# Redesigning a minibinder against a sigma-24 subunit

The target was the RNA polymerase sigma-24 subunit, ECF subfamily, from Bacteroidota.

Target sequence: MRDYLTLSDNELSALLISGDHRAYEQLYHRYSRLLFSYAMKKLRDEEQAKDITQEFFTELWDKRETTVFSTNISGYFFSAINNRIVNYFLRENVKSKFVSYVADNLPGIVANTDHLIRENQLMALIEKEIQPLPPKMRVVFEMSRKQHLSYREIAEKLDISERTVENQVSNALFRLRTKLGLVFFLLYLANK

Starting binder: SLKEKIKRLKKIVAELFPGNPKDKAVLIFLLANYLMGEHFYKNGSEEELKEFVDSDDDYEFFFR

Predicted complex (target, then binder):
């Protein structure tokens, strides 16, 4: 007799894919209250938090054979609940132009894709907007942000003033804000 | 850390976005959920998620 209590999340997910209802029940027991509590904290609405949680587990079982799990099962579950909460918010605010603008500019907000793909998409978008920077501005910006050099270190290496370095970085940030738009620029700054 | 990123997000929105309080709350909610989703997907654990759920911190305002 298999002891499902001691199985890892990865072991349970493999059994779930093979149709093992005991593995499904164990995952439900590990996560249902936690995911519900999270949805409650975000929504402050017991009925909607219950519905979102129930819909997640129903879909987890229904789509078990086609679901691609990451090695971080708890992160997958959290991300899936988070997407459902966001989609509920969007449906409740469909008439707001501002809500629609923000949602349209968030990478992967409505997509249930692998996390690595979303991270790569964001980095690719940022890099795409760095390339058109004037060459001197781009070099200074990359020394500051990618090599983590101080403005003094950059000034010494390039034989220019610290004020010139500061101006080049400020101008690069302004151009990136203009090209990326408000949403990505704010995400970039928050991640810094 | 995730808490530092959320704190920084709130500060940046307050400083750089002069909109009304409702639009600020929407922006913070959507961007915070993006940051939290990426953090927990990448680094999350059952234990960390429990700590987050049990905390008194409030990261959004849209359903008050």
């Amino acid at each position: 007799m298999r002891d499902y209590l001691t199985l890892s999340d990865n072991e349970l997910s493999a059994l779930l894919i093979s149709g093992d209802h005991r593995a499904y029940e164990q995952l439900y027991h590990r996560y249902s209250r936690l995911l519900f509590s999270y949805a409650m904290k975000k929504l402050r609405d017991e009925e909607q938090a219950k519905d979102i949680t129930q819909e997640f587990f129903t879909e987890l079982w229904d789509k078990r054979e086609t679901t691609v799990f990451s090695t971080n099962i708890s992160g997958y579950f959290f991300s899936a609940i988070n997407n459902r909460i966001v989609n509920y918010f969007l449906r409740e605010n469909v008439k707001s132009k501002f809500v629609s603008y923000v949602a349209d500019n968030l990478p992967g907000i409505v997509a249930n894709t692998d996390h690595l793909i979303r991270e790569n998409q964001l980095m690719a978008l940022i890099e795409k907007e760095i390339q058109p920077l004037p060459p001197k501005m781009r070099v200074v910006f990359e020394m500051s942000r990618k090599q983590h050099l101080s403005y003094r270190e950059i000034a010494e290496k390039l034989d220019i003033s610290e004020r010139t370095v500061e101006n080049q970085v400020s101008n690069a940030l302004f151009r990136l804000r203009t090209k990326l738009g408000l949403v990505f620029f704010l995400l970039y700054l928050a991640n810094k | 850390s995730l808490k530092e990123k959320i704190k920084r997000l709130k500060k940046i929105v307050a400083e750089l976005f002069p909109g009304n309080p409702k639009d600020k709350a929407v922006l913070i909610f959507l961007l915070a959920n993006y940051l939290m989703g990426e953090h927990f997907y990448k680094n999350g654990s059952e234990e960390e998620l429990k700590e987050f759920v049990d905390s008194d911190d409030d990261y959004e305002f849209f359903f008050r």

All structures and binding effects described here were predicted computationally, not measured in a laboratory.

## Candidate 1

Y41M replaced a tyrosine touching target Ser70, Asn72, Tyr76, Ser79 and His115, and D58F an aspartate without steady contacts. Predicted affinity fell sharply. No reliable binding pose emerged, leaving the cause unclear.

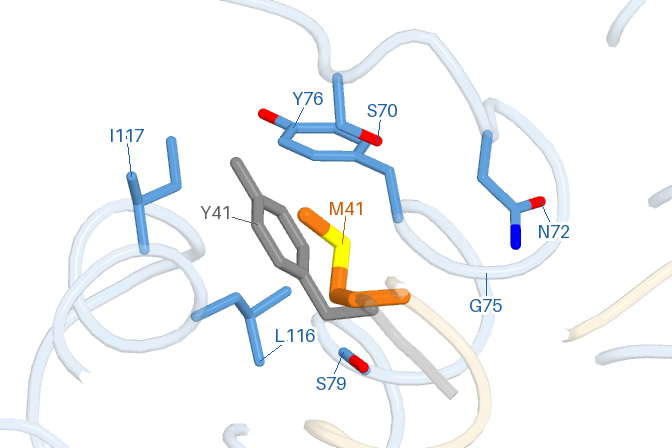
Y41M, with the old side chain gray, the new one orange, and target residues including Asn72, Tyr76 and Ser79 blue. Dashes in these pictures mark polar contacts in a single prediction; only those that persist from model to model count as bonds in the text.

## Candidate 2

Y34Q changed a tyrosine lying against target Leu106, Pro107 and Leu187, and K50R a lysine against target Leu34. The modelled interaction held about steady. Both new residues kept those partners, perhaps because they were long enough to cover similar surfaces.

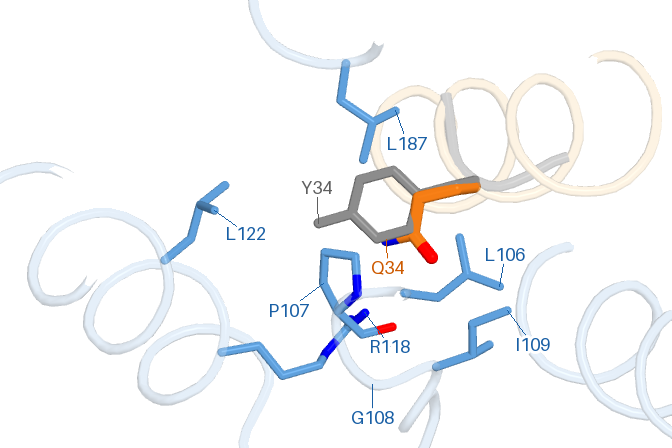
Y34Q beside target Leu106, Pro107 and Leu187.

## Candidate 3

K5N, F40Y and N43A came together. Binder Lys5 had hydrogen-bonded to target Asn191, binder Phe40 had contacted target Asn72 and Phe78, and binder Asn43 had grazed target Asn72. The modelled interaction became much weaker. The binder could not be placed confidently, and no single replacement could be blamed.

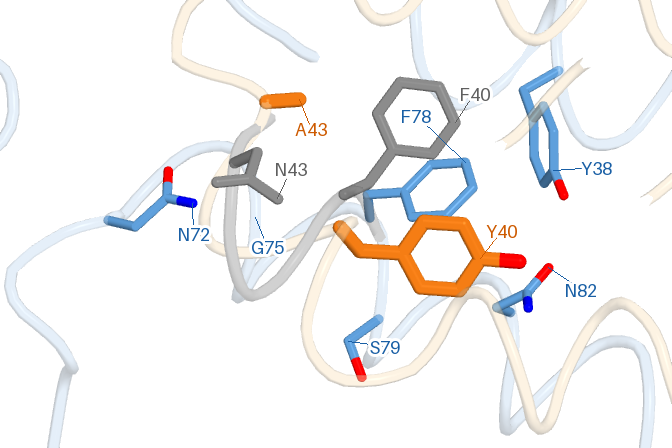
F40Y and N43A, overlaid on the baseline pose near target Asn72 and Phe78.

## Candidate 4

L27V and L35V shortened two leucines in the second helix, the first touching target Phe98, Val102 and Leu186, the other target Leu187. Predicted affinity dropped steeply. Binder Val27 lost target Leu186, and binder Val35 only brushed target Leu187, suggesting that valine lacked the reach for this hydrophobic surface.

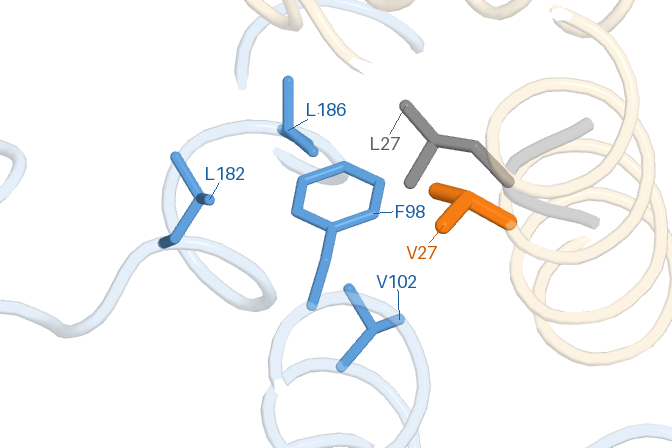
L27V among target Phe98, Val102, Leu182 and Leu186.

## Candidate 5

This candidate combined L16F, L31Y and F40Q. Binder Leu16 had skimmed target Phe185 and Leu189, binder Leu31 had nestled among target Leu106, Leu186 and Leu187, and binder Phe40 had rested on target Phe78. A large fall in predicted affinity followed, with no dependable pose. Crowding by the new rings or lost aromatic packing might have contributed.

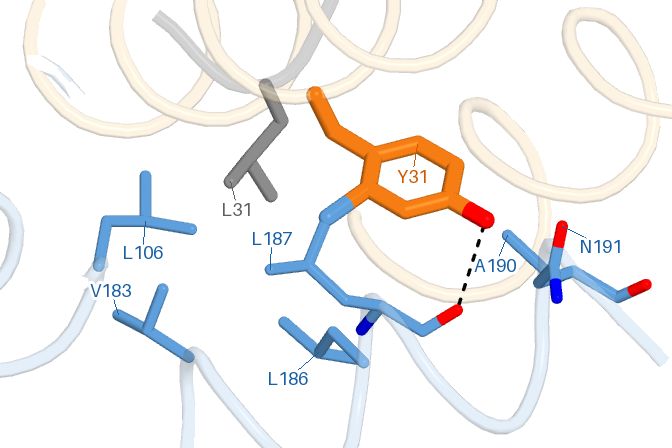
L31Y facing target Leu106, Leu186 and Leu187.

## Candidate 6

M36E, G37A and E38T altered the second helix. The methionine had touched target Tyr38, Lys42 and Phe78, the glycine had grazed target Phe78 and Asn82, and the glutamate had hydrogen-bonded to target His115. Predicted affinity rose, and all three replacements entered the baseline.

Binder Glu36 formed a salt bridge with target Lys42 and a hydrogen bond with target Tyr38. The alanine met target Asn82, and the threonine target Glu119. Better charge matching and a steadier helix plausibly helped, though no replacement was tested alone.

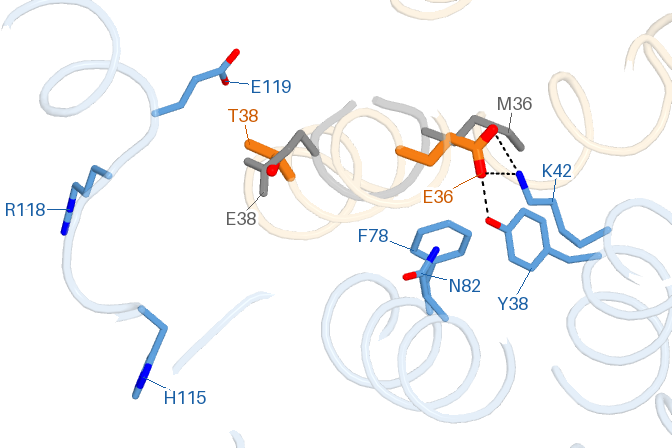
M36E and E38T near target Tyr38, Lys42, His115 and Glu119.

## Candidate 7

A32D, F40Y and F61Q changed residues that had, respectively, brushed target Lys42 and rested on target Phe78 and Arg44. The modelled interaction weakened. Those contacts persisted, and the tyrosine's backbone bonded to target Asn72, but binder Glu36 lost its packing against target Tyr38. The aspartate found no salt bridge, so its charge may have been costly.

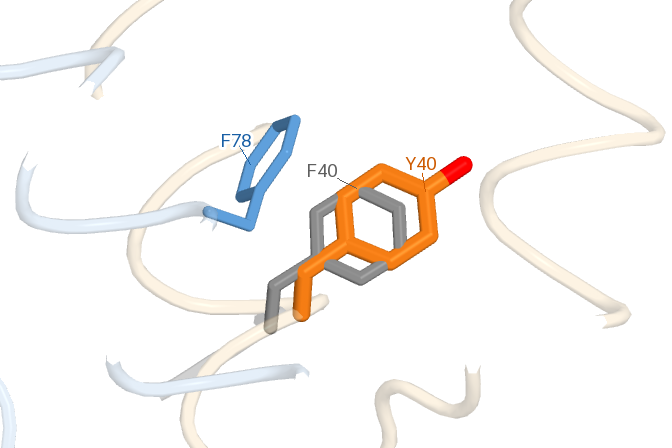
F40Y against target Phe78.

## Candidate 8

R8L removed an arginine that hydrogen-bonded to the backbone of target Ala190 and Lys192, while Y34L removed the ring against target Leu106, Pro107 and Leu187. Predicted affinity declined. Binder Leu8 merely grazed target Leu189, and binder Leu34 had no stable partner, so two attachment points apparently loosened together.

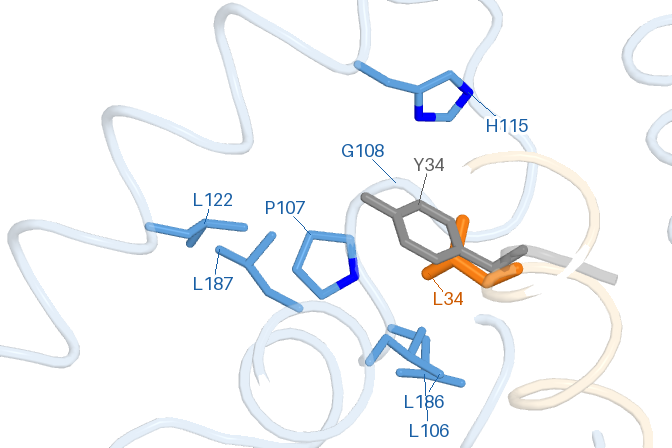
Y34L near target Leu106, Pro107 and Leu187.

## Candidate 9

F17L, L27A and Y34G shrank three side chains. The first two had shared target Phe98 and Leu182, with the leucine also reaching Val102 and Leu186; the tyrosine had covered target Leu106, Pro107 and Leu187. The modelled interaction weakened greatly. Binder Leu17 stayed engaged, but the alanine kept only target Phe98 and the glycine hardly touched anything, probably leaving hydrophobic space unfilled.

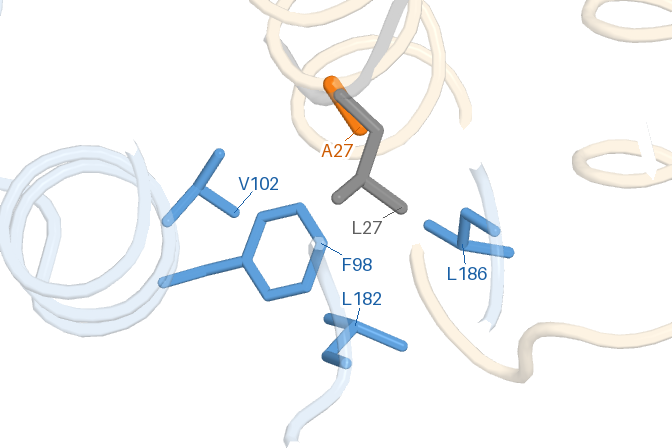
L27A opposite target Phe98, Val102, Leu182 and Leu186.

## Candidate 10

L30I reshaped a leucine touching target Phe89 and Val102, and Y34F took the hydroxyl from the ring against target Leu106, Pro107 and Leu187. Predicted affinity fell. The isoleucine added target Leu106, while the ring traded target Leu106 and Pro107 for Ile109 and Leu122. The rearranged packing may have fitted less well.

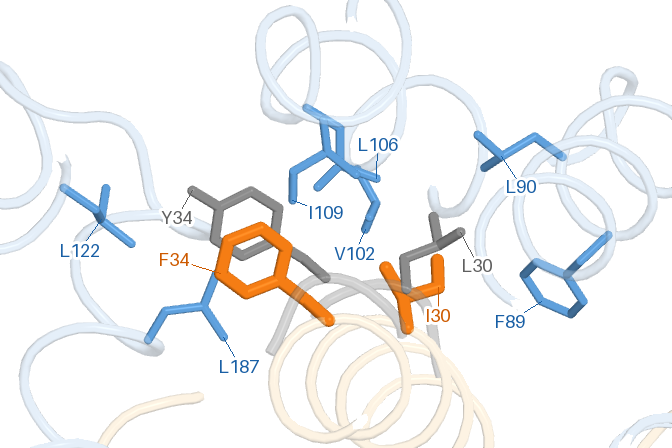
L30I and Y34F among target Phe89, Val102, Ile109 and Leu187.

## Candidate 11

R8I, Y34W and E46L replaced the arginine bonded to target Ala190 and Lys192, the tyrosine on target Leu106, Pro107 and Leu187, and a glutamate on target Tyr31. The result was a weaker modelled interaction.

The tryptophan spread over a broader patch and bonded to the backbone of target Gly108, and the leucine kept target Tyr31. The isoleucine touched target Leu189, but hydrogen bonds from binder positions 5 and 8 vanished, possibly outweighing the gains.

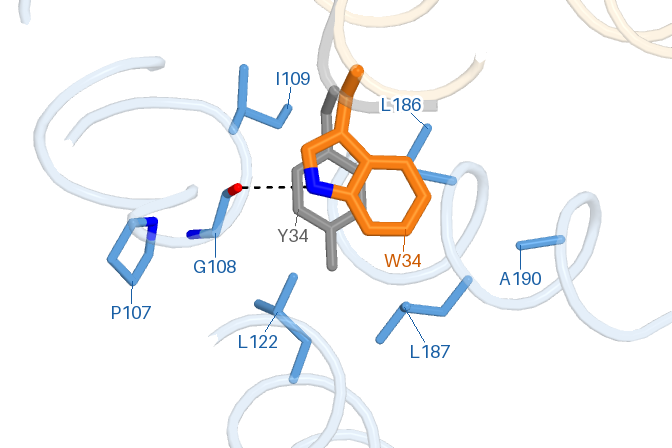
Y34W beside target Gly108, Ile109, Leu122 and Leu187.

## Candidate 12

R8E reversed the charge of the arginine bonded to target Ala190 and Lys192, and E46I replaced the glutamate on target Tyr31. Predicted affinity was essentially unchanged, and the baseline stood. Binder Glu8 made only glancing contacts, while the isoleucine added target Leu34, perhaps offsetting the loss.

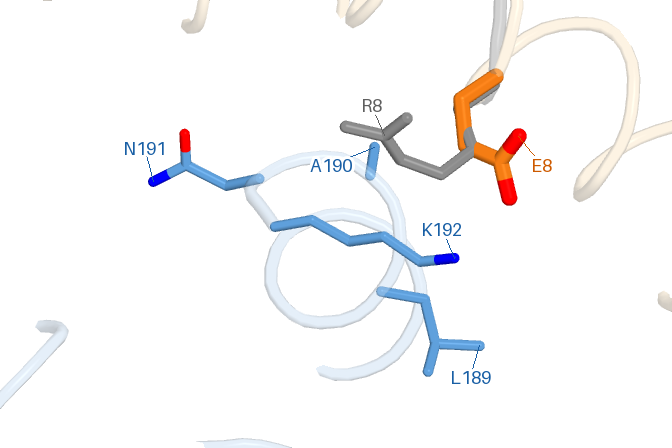
R8E near target Leu189, Ala190 and Lys192.

## Candidate 13

R8K changed the same arginine at target Ala190 and Lys192, while F52R replaced a ring lying on target Tyr38 and Lys41. The modelled interaction got weaker. The new lysine retained only the bond to target Lys192. Binder Arg52 brought positive charge close to target Lys41, a likely source of repulsion.

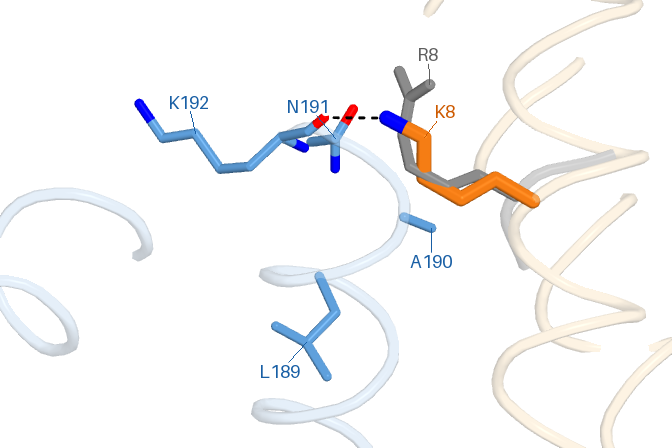
R8K beside target Ala190 and Lys192.

## Candidate 14

N33S shortened an asparagine contacting target Asn82 and Val86, and E46Y replaced the third-helix glutamate on target Tyr31. The modelled interaction grew stronger, and both replacements joined the baseline.

The serine kept the backbone bond to target Asn82 and gained a hydrogen bond to target Lys42. The tyrosine covered target Tyr31 and Leu34. Either the added polar bond or the wider packing could explain the gain.

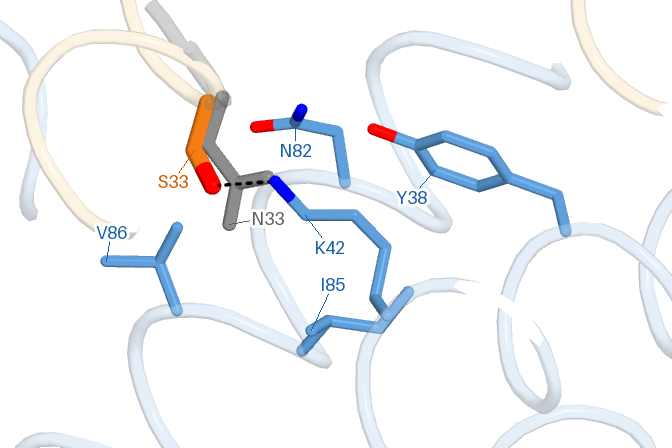
N33S near target Lys42, Asn82 and Val86.

## Candidate 15

Y41M, Y46I and D58F replaced a tyrosine on target Ser79 and Leu116, another on target Tyr31 and Leu34, and an aspartate paired with target Arg44. Predicted affinity stayed about level.

The methionine's backbone bonded to target Asn72, the isoleucine kept both partners, and the phenylalanine met target Lys41. Y41M and D58F had been very costly in candidate 1, so their effect seemed to depend on the surrounding sequence.

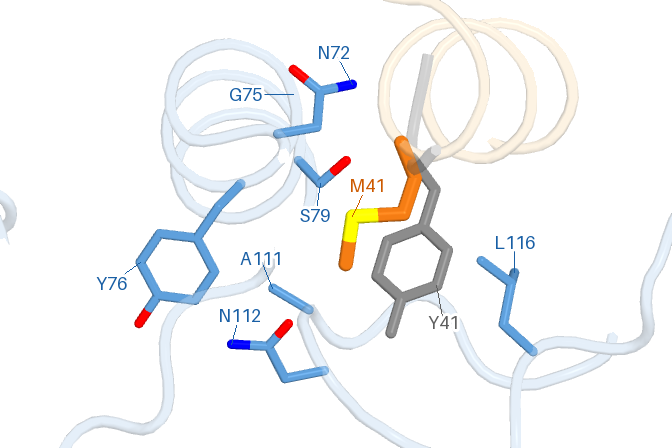
Y41M near target Asn72, Ser79 and Leu116.

## Candidate 16

V26I enlarged a valine touching target Phe98 and Val99, alongside Y41M at the tyrosine on target Ser79 and Leu116. Little changed in the modelled interaction, and the baseline remained. Both residues kept their partners, suggesting that these sites accepted other hydrophobic shapes.

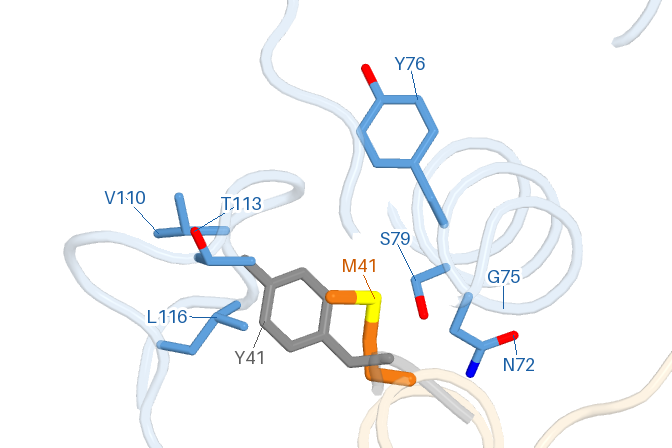
Y41M with target Asn72, Ser79, Thr113 and Leu116.

## Candidate 17

K5R, R8L and V53W replaced a lysine bonded to target Glu119 and Asn191, the arginine at target Ala190 and Lys192, and a valine against target Leu34, Ser37 and Tyr38. Predicted affinity plunged.

Binder Arg5 kept the hydrogen bond but lost the salt bridge, and binder Leu8 made only faint contacts. The tryptophan left target Leu34 for Lys41, perhaps too bulky for the valine's niche. Any of these changes could have contributed.

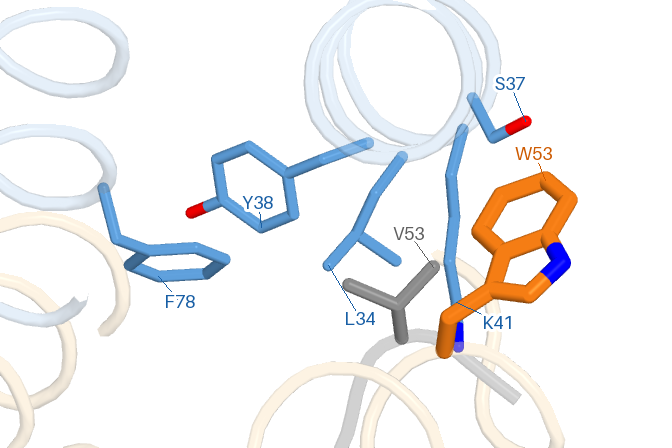
V53W among target Leu34, Ser37, Tyr38 and Lys41.

## The resulting design

Candidate 14 was best overall, carrying N33S, M36E, G37A, E38T and E46Y. Its interface was modelled confidently, and its predicted affinity was far above that of the starting binder.

Final binder: SLKEKIKRLKKIVAELFPGNPKDKAVLIFLLASYLEATHFYKNGSYEELKEFVDSDDDYEFFFR

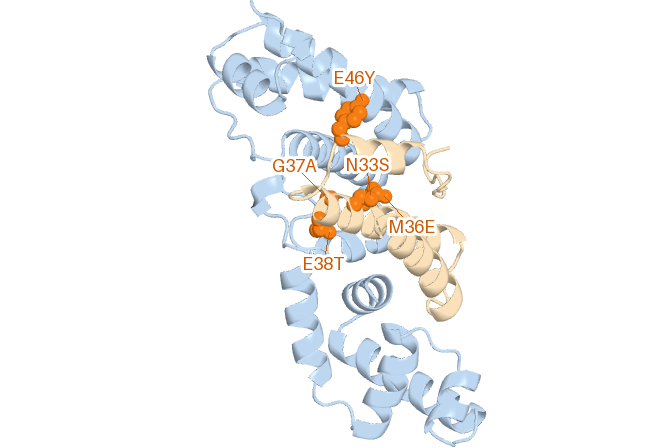
The final complex, with the target pale blue, the binder pale orange, and side chains changed from the start as orange spheres.

## What this target wants

The predictions favored a hydrophobic face on the binder's second helix, with leucines at 27, 30, 31 and 35 against target Phe89, Phe98, Val102, Leu106, Leu186 and Leu187. Tyrosine suited binder position 34, where glutamine also appeared tolerable. Around target Lys42, they favored binder Ser33 and Glu36 as polar partners, accompanied by Ala37 and Thr38.

Elsewhere on the binder, they favored Phe40 against target Phe78, tyrosine or isoleucine at 46 against target Tyr31 and Leu34, and Phe52 and Val53 beside target Tyr38. Binder Lys5 and Arg8 held the target's C-terminal end, although Arg8 was not indispensable.

The changes to avoid, all inferred from combined replacements, were shortening the core leucines, adding bulk at binder position 31 or 53, adding polarity at 40, and placing positive charge beside target Lys41.